We start with an antibody Fv sitting against the strands and a helix of an archaeal single-stranded DNA binding protein, Ssb. Everything I say about structure and binding comes from computation rather than experiment.

Here is the target: MREITFNQIREKNLKLVGRISSVDFSKVILMIERAKDNTAIKYYLMDFIFYNQNTQEGYFKVSFWKD

And here is the starting antibody, numbered sequentially along each chain: VH: QVQLQQSGAELVKPGASVKLSCKASGYTFTDYPMNWVRQRPEQGLEWIGWIYLKYDQTQYNEKFKGKATLTTDTSSSTAYMQLSRLTSEDSAVYFCARAEGFDYFDYWGQGTLVTVSA VL: DIVMTQSPATLSVTPGDRVSLSCRASQSIYYELHWYQQKSHESPRLLIKYVRQLQSGIPSRFSGSGSGSDFTLSINSVEPEDVGVYYCQNEKSGLYTFGAGTKLELK

Co-folded model of the target and the binder:
């Protein structure tokens, strides 16, 4: 599974899988591992929002995409 | 029933500050960012910033940094926006709006009119 | 720094007309495009989320389409109650941008 940019989503005409989530980075890692169970999911997008001082990690919007 | 009840209209002099309130009910206040939006007379919507109490985080539109300060009072489920060093350009209606995460704004307050007049 | 450009600025219509309102982004976006309606002396309300998803309680005559940088709000049969200003909105990295709005008015 590969990280992608907004421009690549448009260029490749990718389709969103499921809902968009807003989570800390540690949870992003868990979501990526769970997403591997669906072999149609090829890509993920991470959009940084803020650094969470309480958990000492970044907070992201995350989405998963298929061809 | 989600409701956002904003404080009443303000008439203030140039150079003063004003603190606007937005009281939330019908949901867990800390779980949703609160956004603020300005609408000057005969103009469109301008995003000011958000405050997300769950993470003790704020973010501002660059144009409003130093003008707007966002705070909350958890015990009353109330969001506040202080506007400082007011000029006539700050005369507008100010809305609060709830977002789920960093998505669309699903609920809006009724707006508060601020008039800055010498 | 994404700029959202809406056109036309004002659209005069007759009830029953099919109308389309344009929203163009200064750079490519895909899914973070939402539409709001603001009637005179009211707060905005959410109409459409994620380009084409109709918000609960919004009449089916409203629809959204588009991708990349070009997006459209359509009303397939305008009703008098649809008068107001329509705004598109983008979000990226926790920063929000509204378009300048399209005013829909009756002839």
């Amino acid at each position: 599974m590969r990280e992608i940019t907004f421009n690549q989503i448009r260029e490749k005409n990718l389709k969103l899988v499921g809902r968009i989530s807003s989570v800390d980075f540690s949870k992003v890692i868990l979501m990526i591992e769970r997403a591997k169970d669906n072999t149609a999911i090829k890509y993920y997008l991470m959009d940084f929002i803020f650094y969470n001082q309480n958990t000492q990690e970044g907070y992201f919007k995350v989405s998963f995409w298929k061809d | 029933q989600v409701q956002l009840q904003q404080s009443g209209a303000e008439l203030v002099k140039p150079g003063a500050s004003v603190k606007l309130s937005c009281k939330a009910s019908g949901y867990t206040f800390t779980d949703y960012p609160m956004n603020w939006v300005r609408q000057r007379p005969e103009q469109g919507l301008e995003w000011i910033g958000w405050i997300y109490l769950k993470y003790d985080q704020t973010q501002y539109n660059e144009k409003f940094k130093g003008k707007a300060t966002l705070t909350t009072d958890t015990s009353s489920s109330t969001a506040y926006m202080q506007l400082s060093r007011l000029t006539s350009e700050d005369s507008a209606v100010y809305f609060c709006a709830r977002a789920e995460g960093f998505d669309y704004f699903d609920y809006w307050g009724q707006g508060t009119l601020v008039t800055v007049s010498a | 720094d994404i700029v959202m450009t809406q056109s036309p600025a004002t659209l005069s219509v007759t009830p029953g007309d099919r109308v389309s309102l344009s929203c163009r982004a200064s750079q490519s976006i895909y899914y973070e495009l939402h539409w709001y309606q603001q009637k005179s002396h009211e707060s905005p309300r959410l109409l459409i989320k994620y380009v084409r998803q109709l918000q609960s309680g919004i009449p089916s005559r409203f629809s959204g389409s588009g991708s990349g940088s070009d997006f459209t709000l359509s009303i397939n049969s305008v009703e008098p109650e649809d008068v107001g200003v329509y705004y598109c909105q983008n979000e990226k990295s926790g920063l929000y941008t509204f378009g300048a709005g399209t005013k829909l008015e009756l002839k």

The heavy chain gathers aromatic side chains around the target's Phe50 and Tyr59. The light chain reaches the target's Phe6, Ile9, Asp47 and Trp65, and both chains offer acidic groups to its Lys61. This design is our first baseline.

Round one changes heavy-chain glutamine 57 to leucine. This CDR-H2 glutamine rests on the target's Phe50 and hydrogen-bonds to the backbone of its Tyr51. Predicted affinity goes down sharply. The variant has no reliable pose, so I can only infer that it misses a hydrogen bond leucine cannot supply.

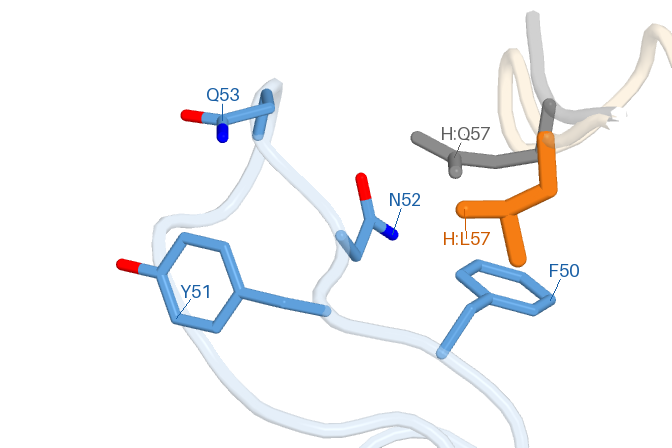
Heavy-chain glutamine 57 to leucine, overlaid on the earlier pose near target Phe50 and Tyr51, with the old side chain gray, the new one orange and the target blue. Each close-up shows one of several predicted models, with close polar atoms joined by dashes; the discussion ignores those that don't recur across predictions.

Round two takes light-chain serine 93 to arginine. In CDR-L3, the serine hydrogen-bonds to the target's Asp47 through both backbone and side chain. Should the binder carry this replacement, its affinity is expected to fall. Arginine forms no salt bridge, loses both bonds and only grazes the target's Phe48 and Ile49, while light-chain Tyr30 loses its packing. It is probably too long for this spot.

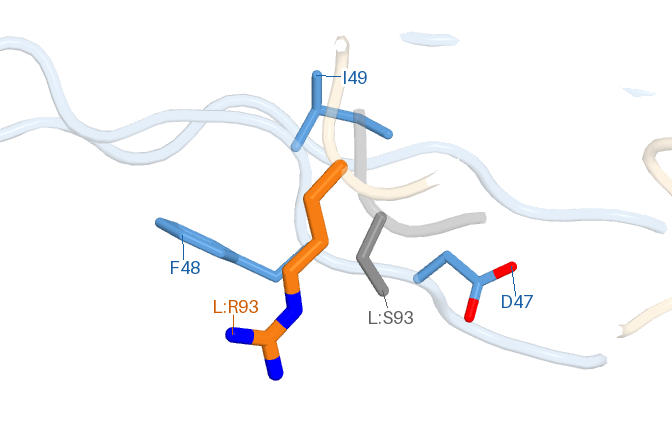
Light-chain serine 93 to arginine, with target Asp47, Phe48 and Ile49.

Round three pairs light-chain tyrosine 31 to glycine with light-chain serine 93 to glycine. The CDR-L1 tyrosine lies against the target's Trp65, and the serine holds its Asp47. Modelled affinity holds steady. Gly31 makes no lasting contact, but Gly93 keeps the backbone bond and light-chain Tyr30 picks up the target's Phe6. Both side chains may be dispensable here, or the effects may cancel.

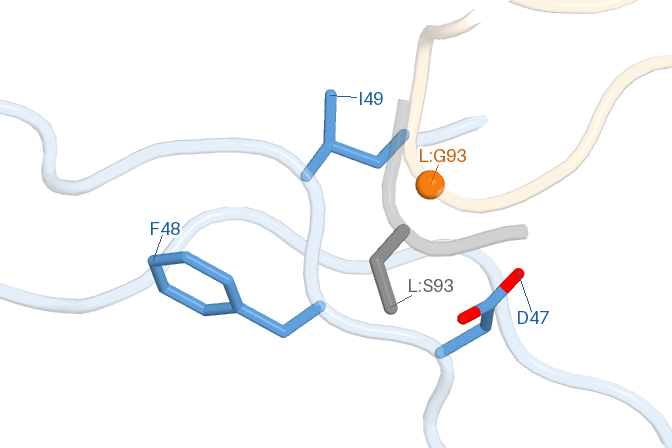
Light-chain serine 93 to glycine, with target Asp47, Phe48 and Ile49.

In round four we change light-chain lysine 92 to methionine, where the lysine leans on the target's Phe6. In the prediction, this neither helps nor hurts binding. Methionine makes the same contact, suggesting that the ring needs a flexible hydrocarbon neighbour more than a charge. We keep the lysine.

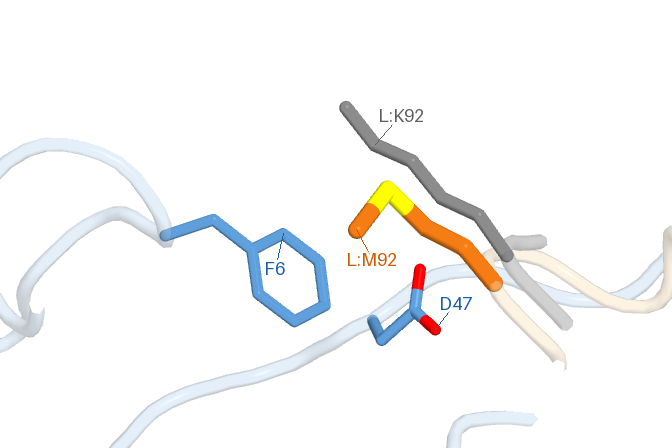
Light-chain lysine 92 to methionine, with target Phe6 and Asp47.

Round five is light-chain tyrosine 30 to glycine. This CDR-L1 ring presses against the target's Ile9 and Trp65. The glycine form is predicted to perform far better than the baseline. Yet glycine merely brushes the target's Phe6, so its own contacts cannot explain the gain. Perhaps removing the ring, or freeing the backbone, lets the loop settle more comfortably. This becomes our baseline.

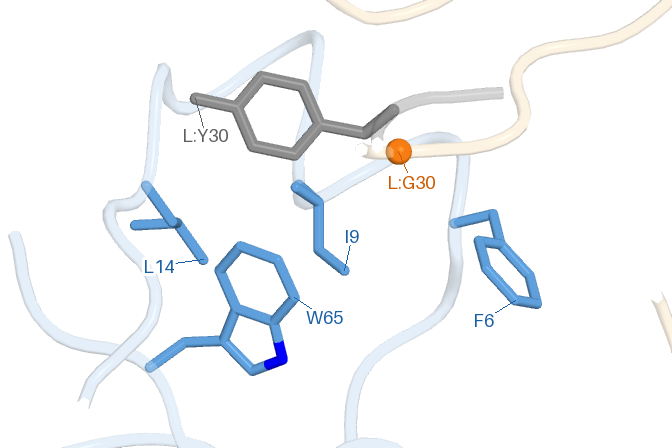
Light-chain tyrosine 30 to glycine, with target Phe6, Ile9, Leu14 and Trp65.

Next door, round six changes light-chain isoleucine 29 to lysine. The isoleucine has only a glancing contact with the target's Phe6. Predicted affinity drops steeply. Lysine does pack against Phe6, and the target's Asn52 and Phe48 gain partners, but the pose shifts and light-chain Tyr50 leaves the target's Ile20. I suspect isoleucine supports the loop's shape in a way a charged chain cannot.

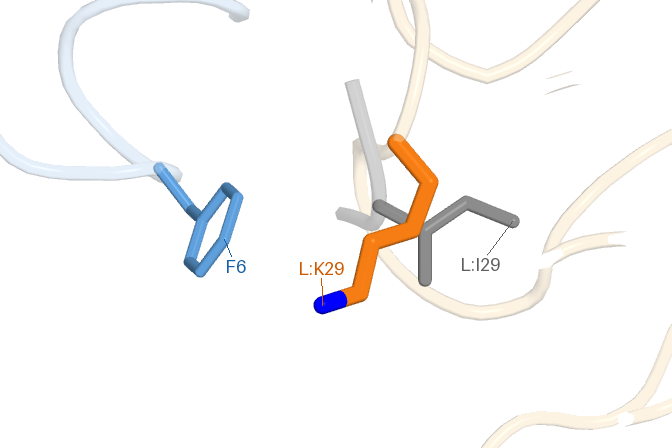
Light-chain isoleucine 29 to lysine, with target Phe6.

Round seven moves to CDR-H3, with heavy-chain phenylalanine 102 to serine. The ring nestles among the target's Ile49, Phe50 and Tyr59, while the backbone hydrogen-bonds to its Lys61. With serine there, we expect affinity to fall a long way. The backbone bond survives, but the packing disappears and the pose moves. A small polar group apparently cannot fill this hydrophobic site.

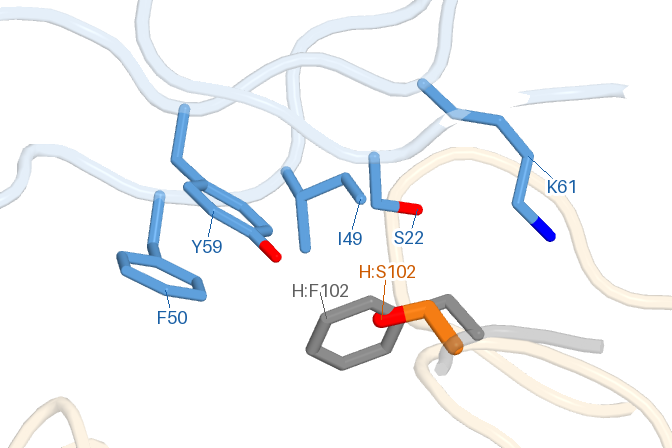
Heavy-chain phenylalanine 102 to serine, with target Ile49, Phe50, Tyr59 and Lys61.

Round eight tries heavy-chain phenylalanine 102 to leucine, starting from those same contacts. Computed affinity declines severely. Leucine keeps the target's Ile49, Tyr59 and Lys61 but loses its Phe50, and light-chain Tyr50 trades the target's Ile20 for Arg19. Taken with serine, this suggests the site needs the reach and flat face of a ring, beyond simple hydrophobicity.

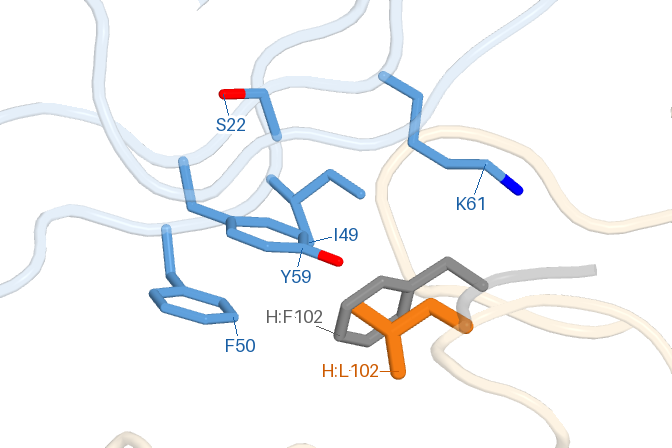
Heavy-chain phenylalanine 102 to leucine, with target Ile49, Phe50, Tyr59 and Lys61.

Round nine changes heavy-chain tryptophan 50 to isoleucine. In the baseline, this CDR-H2 tryptophan covers the target's Ile49 and Phe50. The replacement is predicted to hurt binding badly. Isoleucine keeps no consistent contact, probably because it is too short, and light-chain Tyr50 again swaps the target's Ile20 for Arg19.

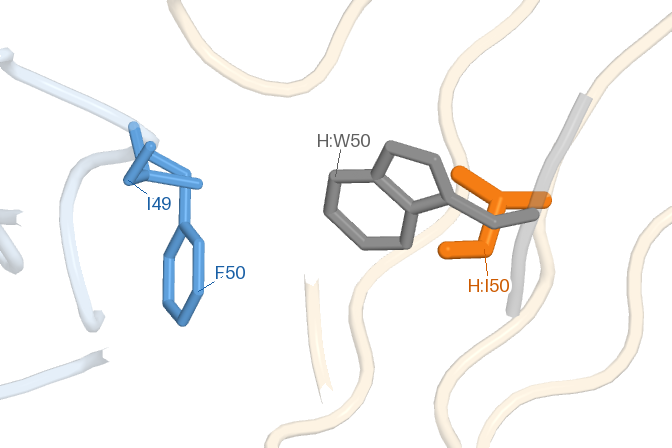
Heavy-chain tryptophan 50 to isoleucine, with target Ile49 and Phe50.

Round ten is light-chain glutamate 32 to glutamine, at a CDR-L1 position that forms a salt bridge with the target's Lys61. In the model, the glutamine form performs better than the baseline. The bridge goes, but Gln32 packs against the target's Phe6 and light-chain Tyr50 gains a hydrogen bond to Lys61. That lysine has other acidic partners and the target's Asp47 is nearby, so a neutral amide may relieve crowded negative charge. We carry it forward.

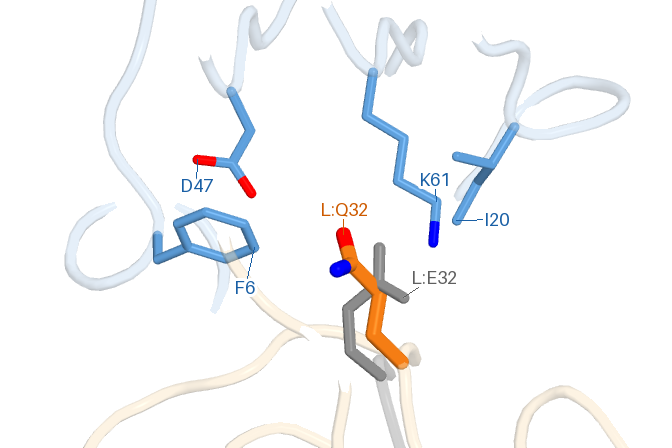
Light-chain glutamate 32 to glutamine, with target Phe6, Asp47 and Lys61.

Round eleven combines heavy-chain tyrosine 55 to tryptophan with heavy-chain aspartate 103 to leucine. The CDR-H2 tyrosine touches the target's Phe50, Asn52 and Tyr59, and the CDR-H3 aspartate pairs with its Lys61. Predicted affinity goes far down. No trustworthy pose emerges. The bulkier ring, the missing charge or both could be responsible.

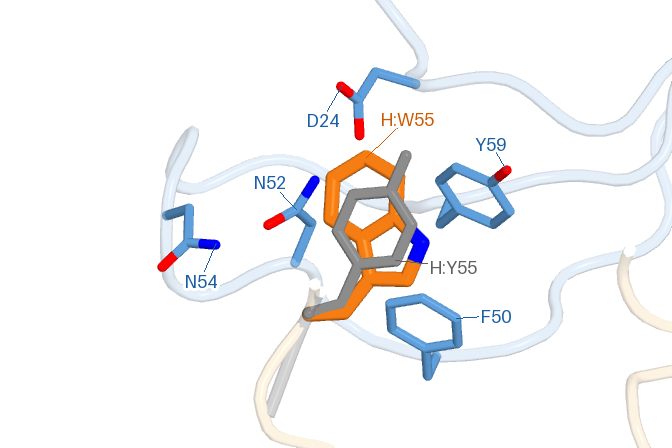
Heavy-chain tyrosine 55 to tryptophan, overlaid on the earlier pose near target Phe50, Asn52 and Tyr59.

In round twelve we change light-chain serine 28 to proline and light-chain isoleucine 29 to leucine. The serine touches the target's Phe6 and Arg10 and hydrogen-bonds to the Phe6 backbone, while the isoleucine skims Phe6. Should the binder carry both, its predicted affinity falls. Pro28 meets the target's Asn7 and Arg10 without that bond, and Leu29 still skims Phe6. Light-chain Gln32 also loses Phe6, and light-chain Tyr50 loses the target's Lys61. Proline cannot donate a hydrogen bond, though either replacement might disturb the loop.

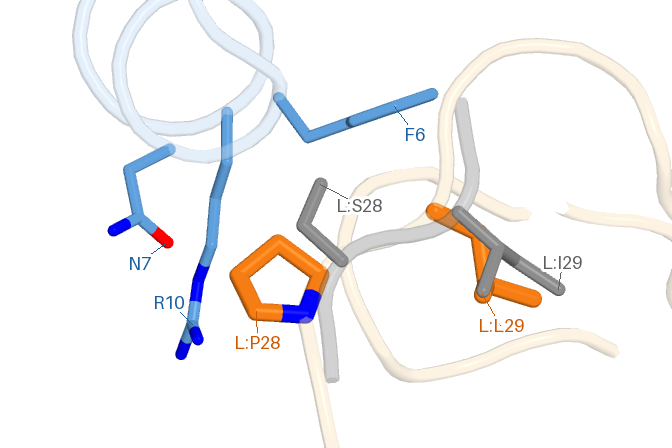
Light-chain serine 28 to proline and isoleucine 29 to leucine, with target Phe6, Asn7 and Arg10.

Round thirteen makes a single replacement, heavy-chain tyrosine 55 to lysine, where the ring meets the target's Phe50, Asn52 and Tyr59. Modelled affinity declines steeply. The pose is too uncertain to read contacts from, but a slender lysine may be a poor substitute for a flat surface against those target rings.

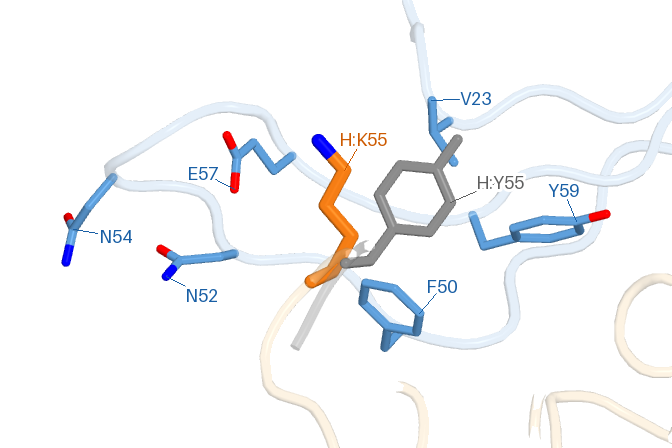
Heavy-chain tyrosine 55 to lysine, with target Phe50, Asn52 and Tyr59.

Round fourteen is heavy-chain tyrosine 52 to phenylalanine. This CDR-H2 tyrosine just grazes the target's Phe50 and Tyr59. Removing its hydroxyl is computed to hurt binding greatly. The new ring actually packs against Phe50, while light-chain Tyr50 loses its bond to the target's Lys61. These contacts don't account for so large a loss.

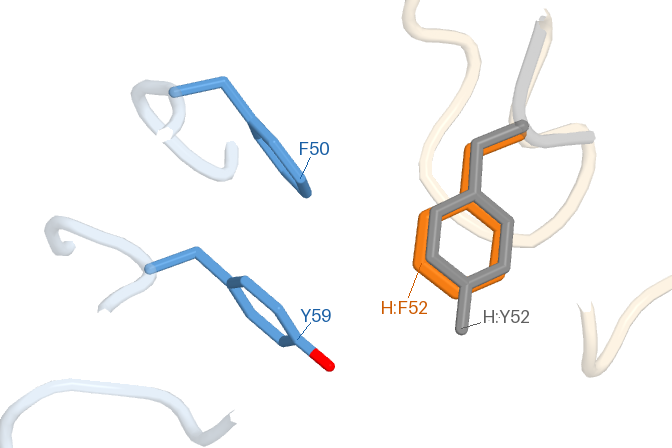
Heavy-chain tyrosine 52 to phenylalanine, with target Phe50 and Tyr59.

Round fifteen joins heavy-chain tyrosine 55 to glutamate with light-chain isoleucine 29 to histidine. The tyrosine lies on the target's Phe50, Asn52 and Tyr59, and the isoleucine brushes its Phe6. This form is predicted to perform far worse than the baseline. Glu55 keeps both target rings and bonds to Asn52 through its backbone, and His29 still brushes Phe6. But the pose shifts and light-chain Ser28 lets go of the target's helix. That loss may matter, though we cannot assign it to either replacement.

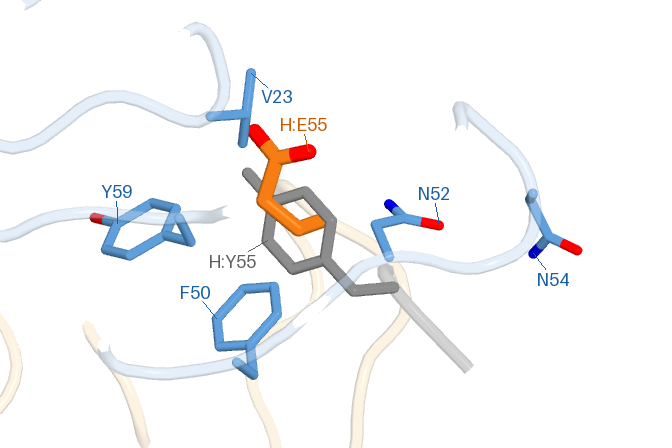
Heavy-chain tyrosine 55 to glutamate, with target Phe50, Asn52 and Tyr59.

Round sixteen brings light-chain tyrosine 31 to methionine and light-chain glutamate 91 to aspartate. The tyrosine now packs against the target's Leu16 and Trp65, while the CDR-L3 glutamate pairs with its Lys61 but sits close to its negative Asp47. Predicted affinity goes up. Met31 keeps both hydrophobic contacts, and Asp91 keeps the salt bridge without crowding Asp47, although light-chain Tyr50 loses its bond to Lys61. Less repulsion or a suppler fit could explain the gain, and the pair enters the baseline together.

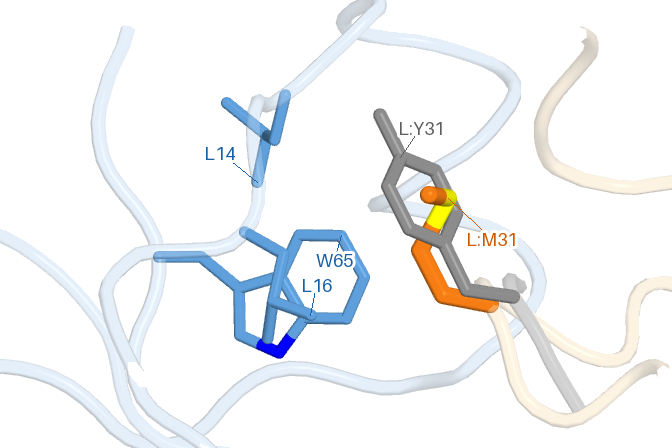
Light-chain tyrosine 31 to methionine, with target Leu14, Leu16 and Trp65.

Round seventeen changes heavy-chain tyrosine 55 to arginine, with the ring currently on the target's Phe50 and Tyr59. With this replacement, affinity is expected to hold steady. Arginine keeps both contacts, adding a salt bridge to the target's Asp24 and a backbone bond to its Asn52. Its flat tip may imitate a ring better than lysine's does, though the baseline has changed since that round. The tyrosine stays.

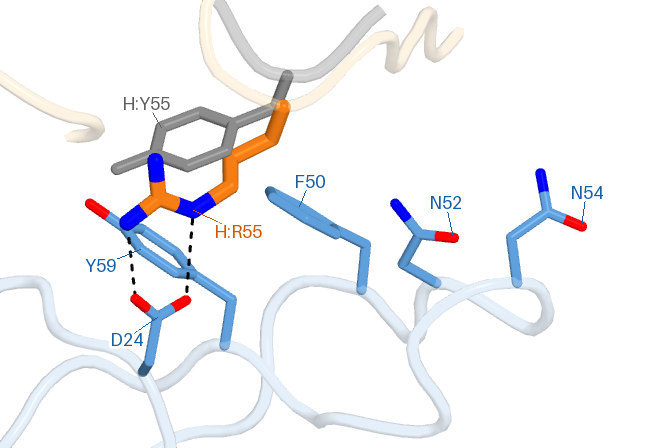
Heavy-chain tyrosine 55 to arginine, with target Asp24, Phe50, Asn52 and Tyr59.

Round eighteen pairs light-chain isoleucine 29 to glycine with light-chain glycine 94 to alanine. The old residues lightly touch the target's Phe6 and Ile49, respectively. Computed affinity declines heavily. Both new residues make only glancing contacts, while light-chain Ser28 loses Phe6 and light-chain Met31 loses the target's Leu16. A slackened CDR-L1 would fit, but the alanine in CDR-L3 may contribute too.

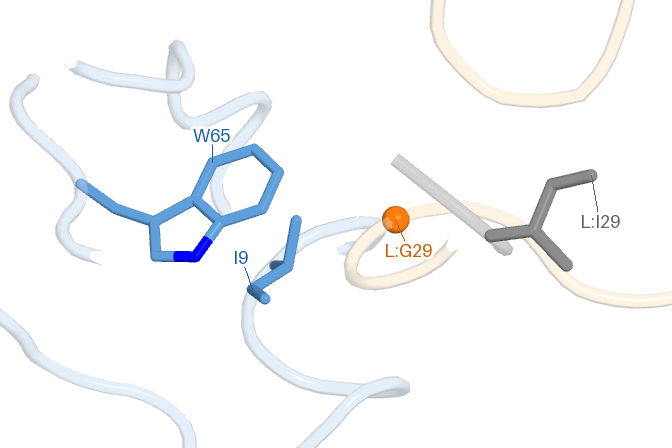
Light-chain isoleucine 29 to glycine, with the old binder overlaid on the new pose near target Ile9 and Trp65.

So our best design comes from round sixteen, with a confidently modelled interface and far better predicted binding than the start. Its replacements are all in the light chain: Gly30, Met31, Gln32 and Asp91.

Here is its sequence: VH: QVQLQQSGAELVKPGASVKLSCKASGYTFTDYPMNWVRQRPEQGLEWIGWIYLKYDQTQYNEKFKGKATLTTDTSSSTAYMQLSRLTSEDSAVYFCARAEGFDYFDYWGQGTLVTVSA VL: DIVMTQSPATLSVTPGDRVSLSCRASQSIGMQLHWYQQKSHESPRLLIKYVRQLQSGIPSRFSGSGSGSDFTLSINSVEPEDVGVYYCQNDKSGLYTFGAGTKLELK

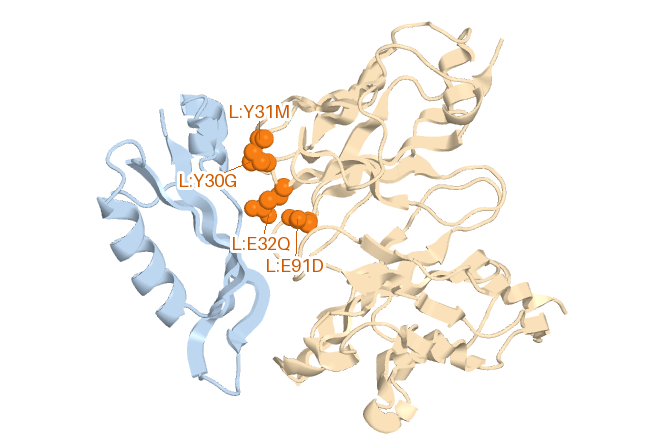
The whole final complex, with the target pale blue, the binder pale orange and the side chains that differ from the start as orange spheres.

What does this target want? Around its Ile49, Phe50 and Tyr59, the predictions favor large aromatics at heavy-chain 50 and 102, with heavy-chain Tyr52 and Gln57 left intact. Heavy-chain 55 accommodates tyrosine or arginine, but lysine fares poorly.

At the target's Lys61 and Asp47, they favor measured charge: aspartates at heavy-chain 103 and light-chain 91, neutral glutamine at light-chain 32, and a small residue at light-chain 93 that preserves the backbone bond to Asp47.

Toward the target's Phe6, Leu16 and Trp65, they favor light-chain Ser28 for its hydrogen bond, Gly30 for its lack of bulk, Met31 for hydrophobic packing, and lysine or methionine at light-chain 92. Light-chain Ile29 is best retained, since every variant replacing it loses predicted affinity, although only lysine is tried alone. Above all, the predictions argue against shrinking the heavy-chain rings, crowding acids near the target's Asp47, or putting bulky side chains at light-chain 30 and 93.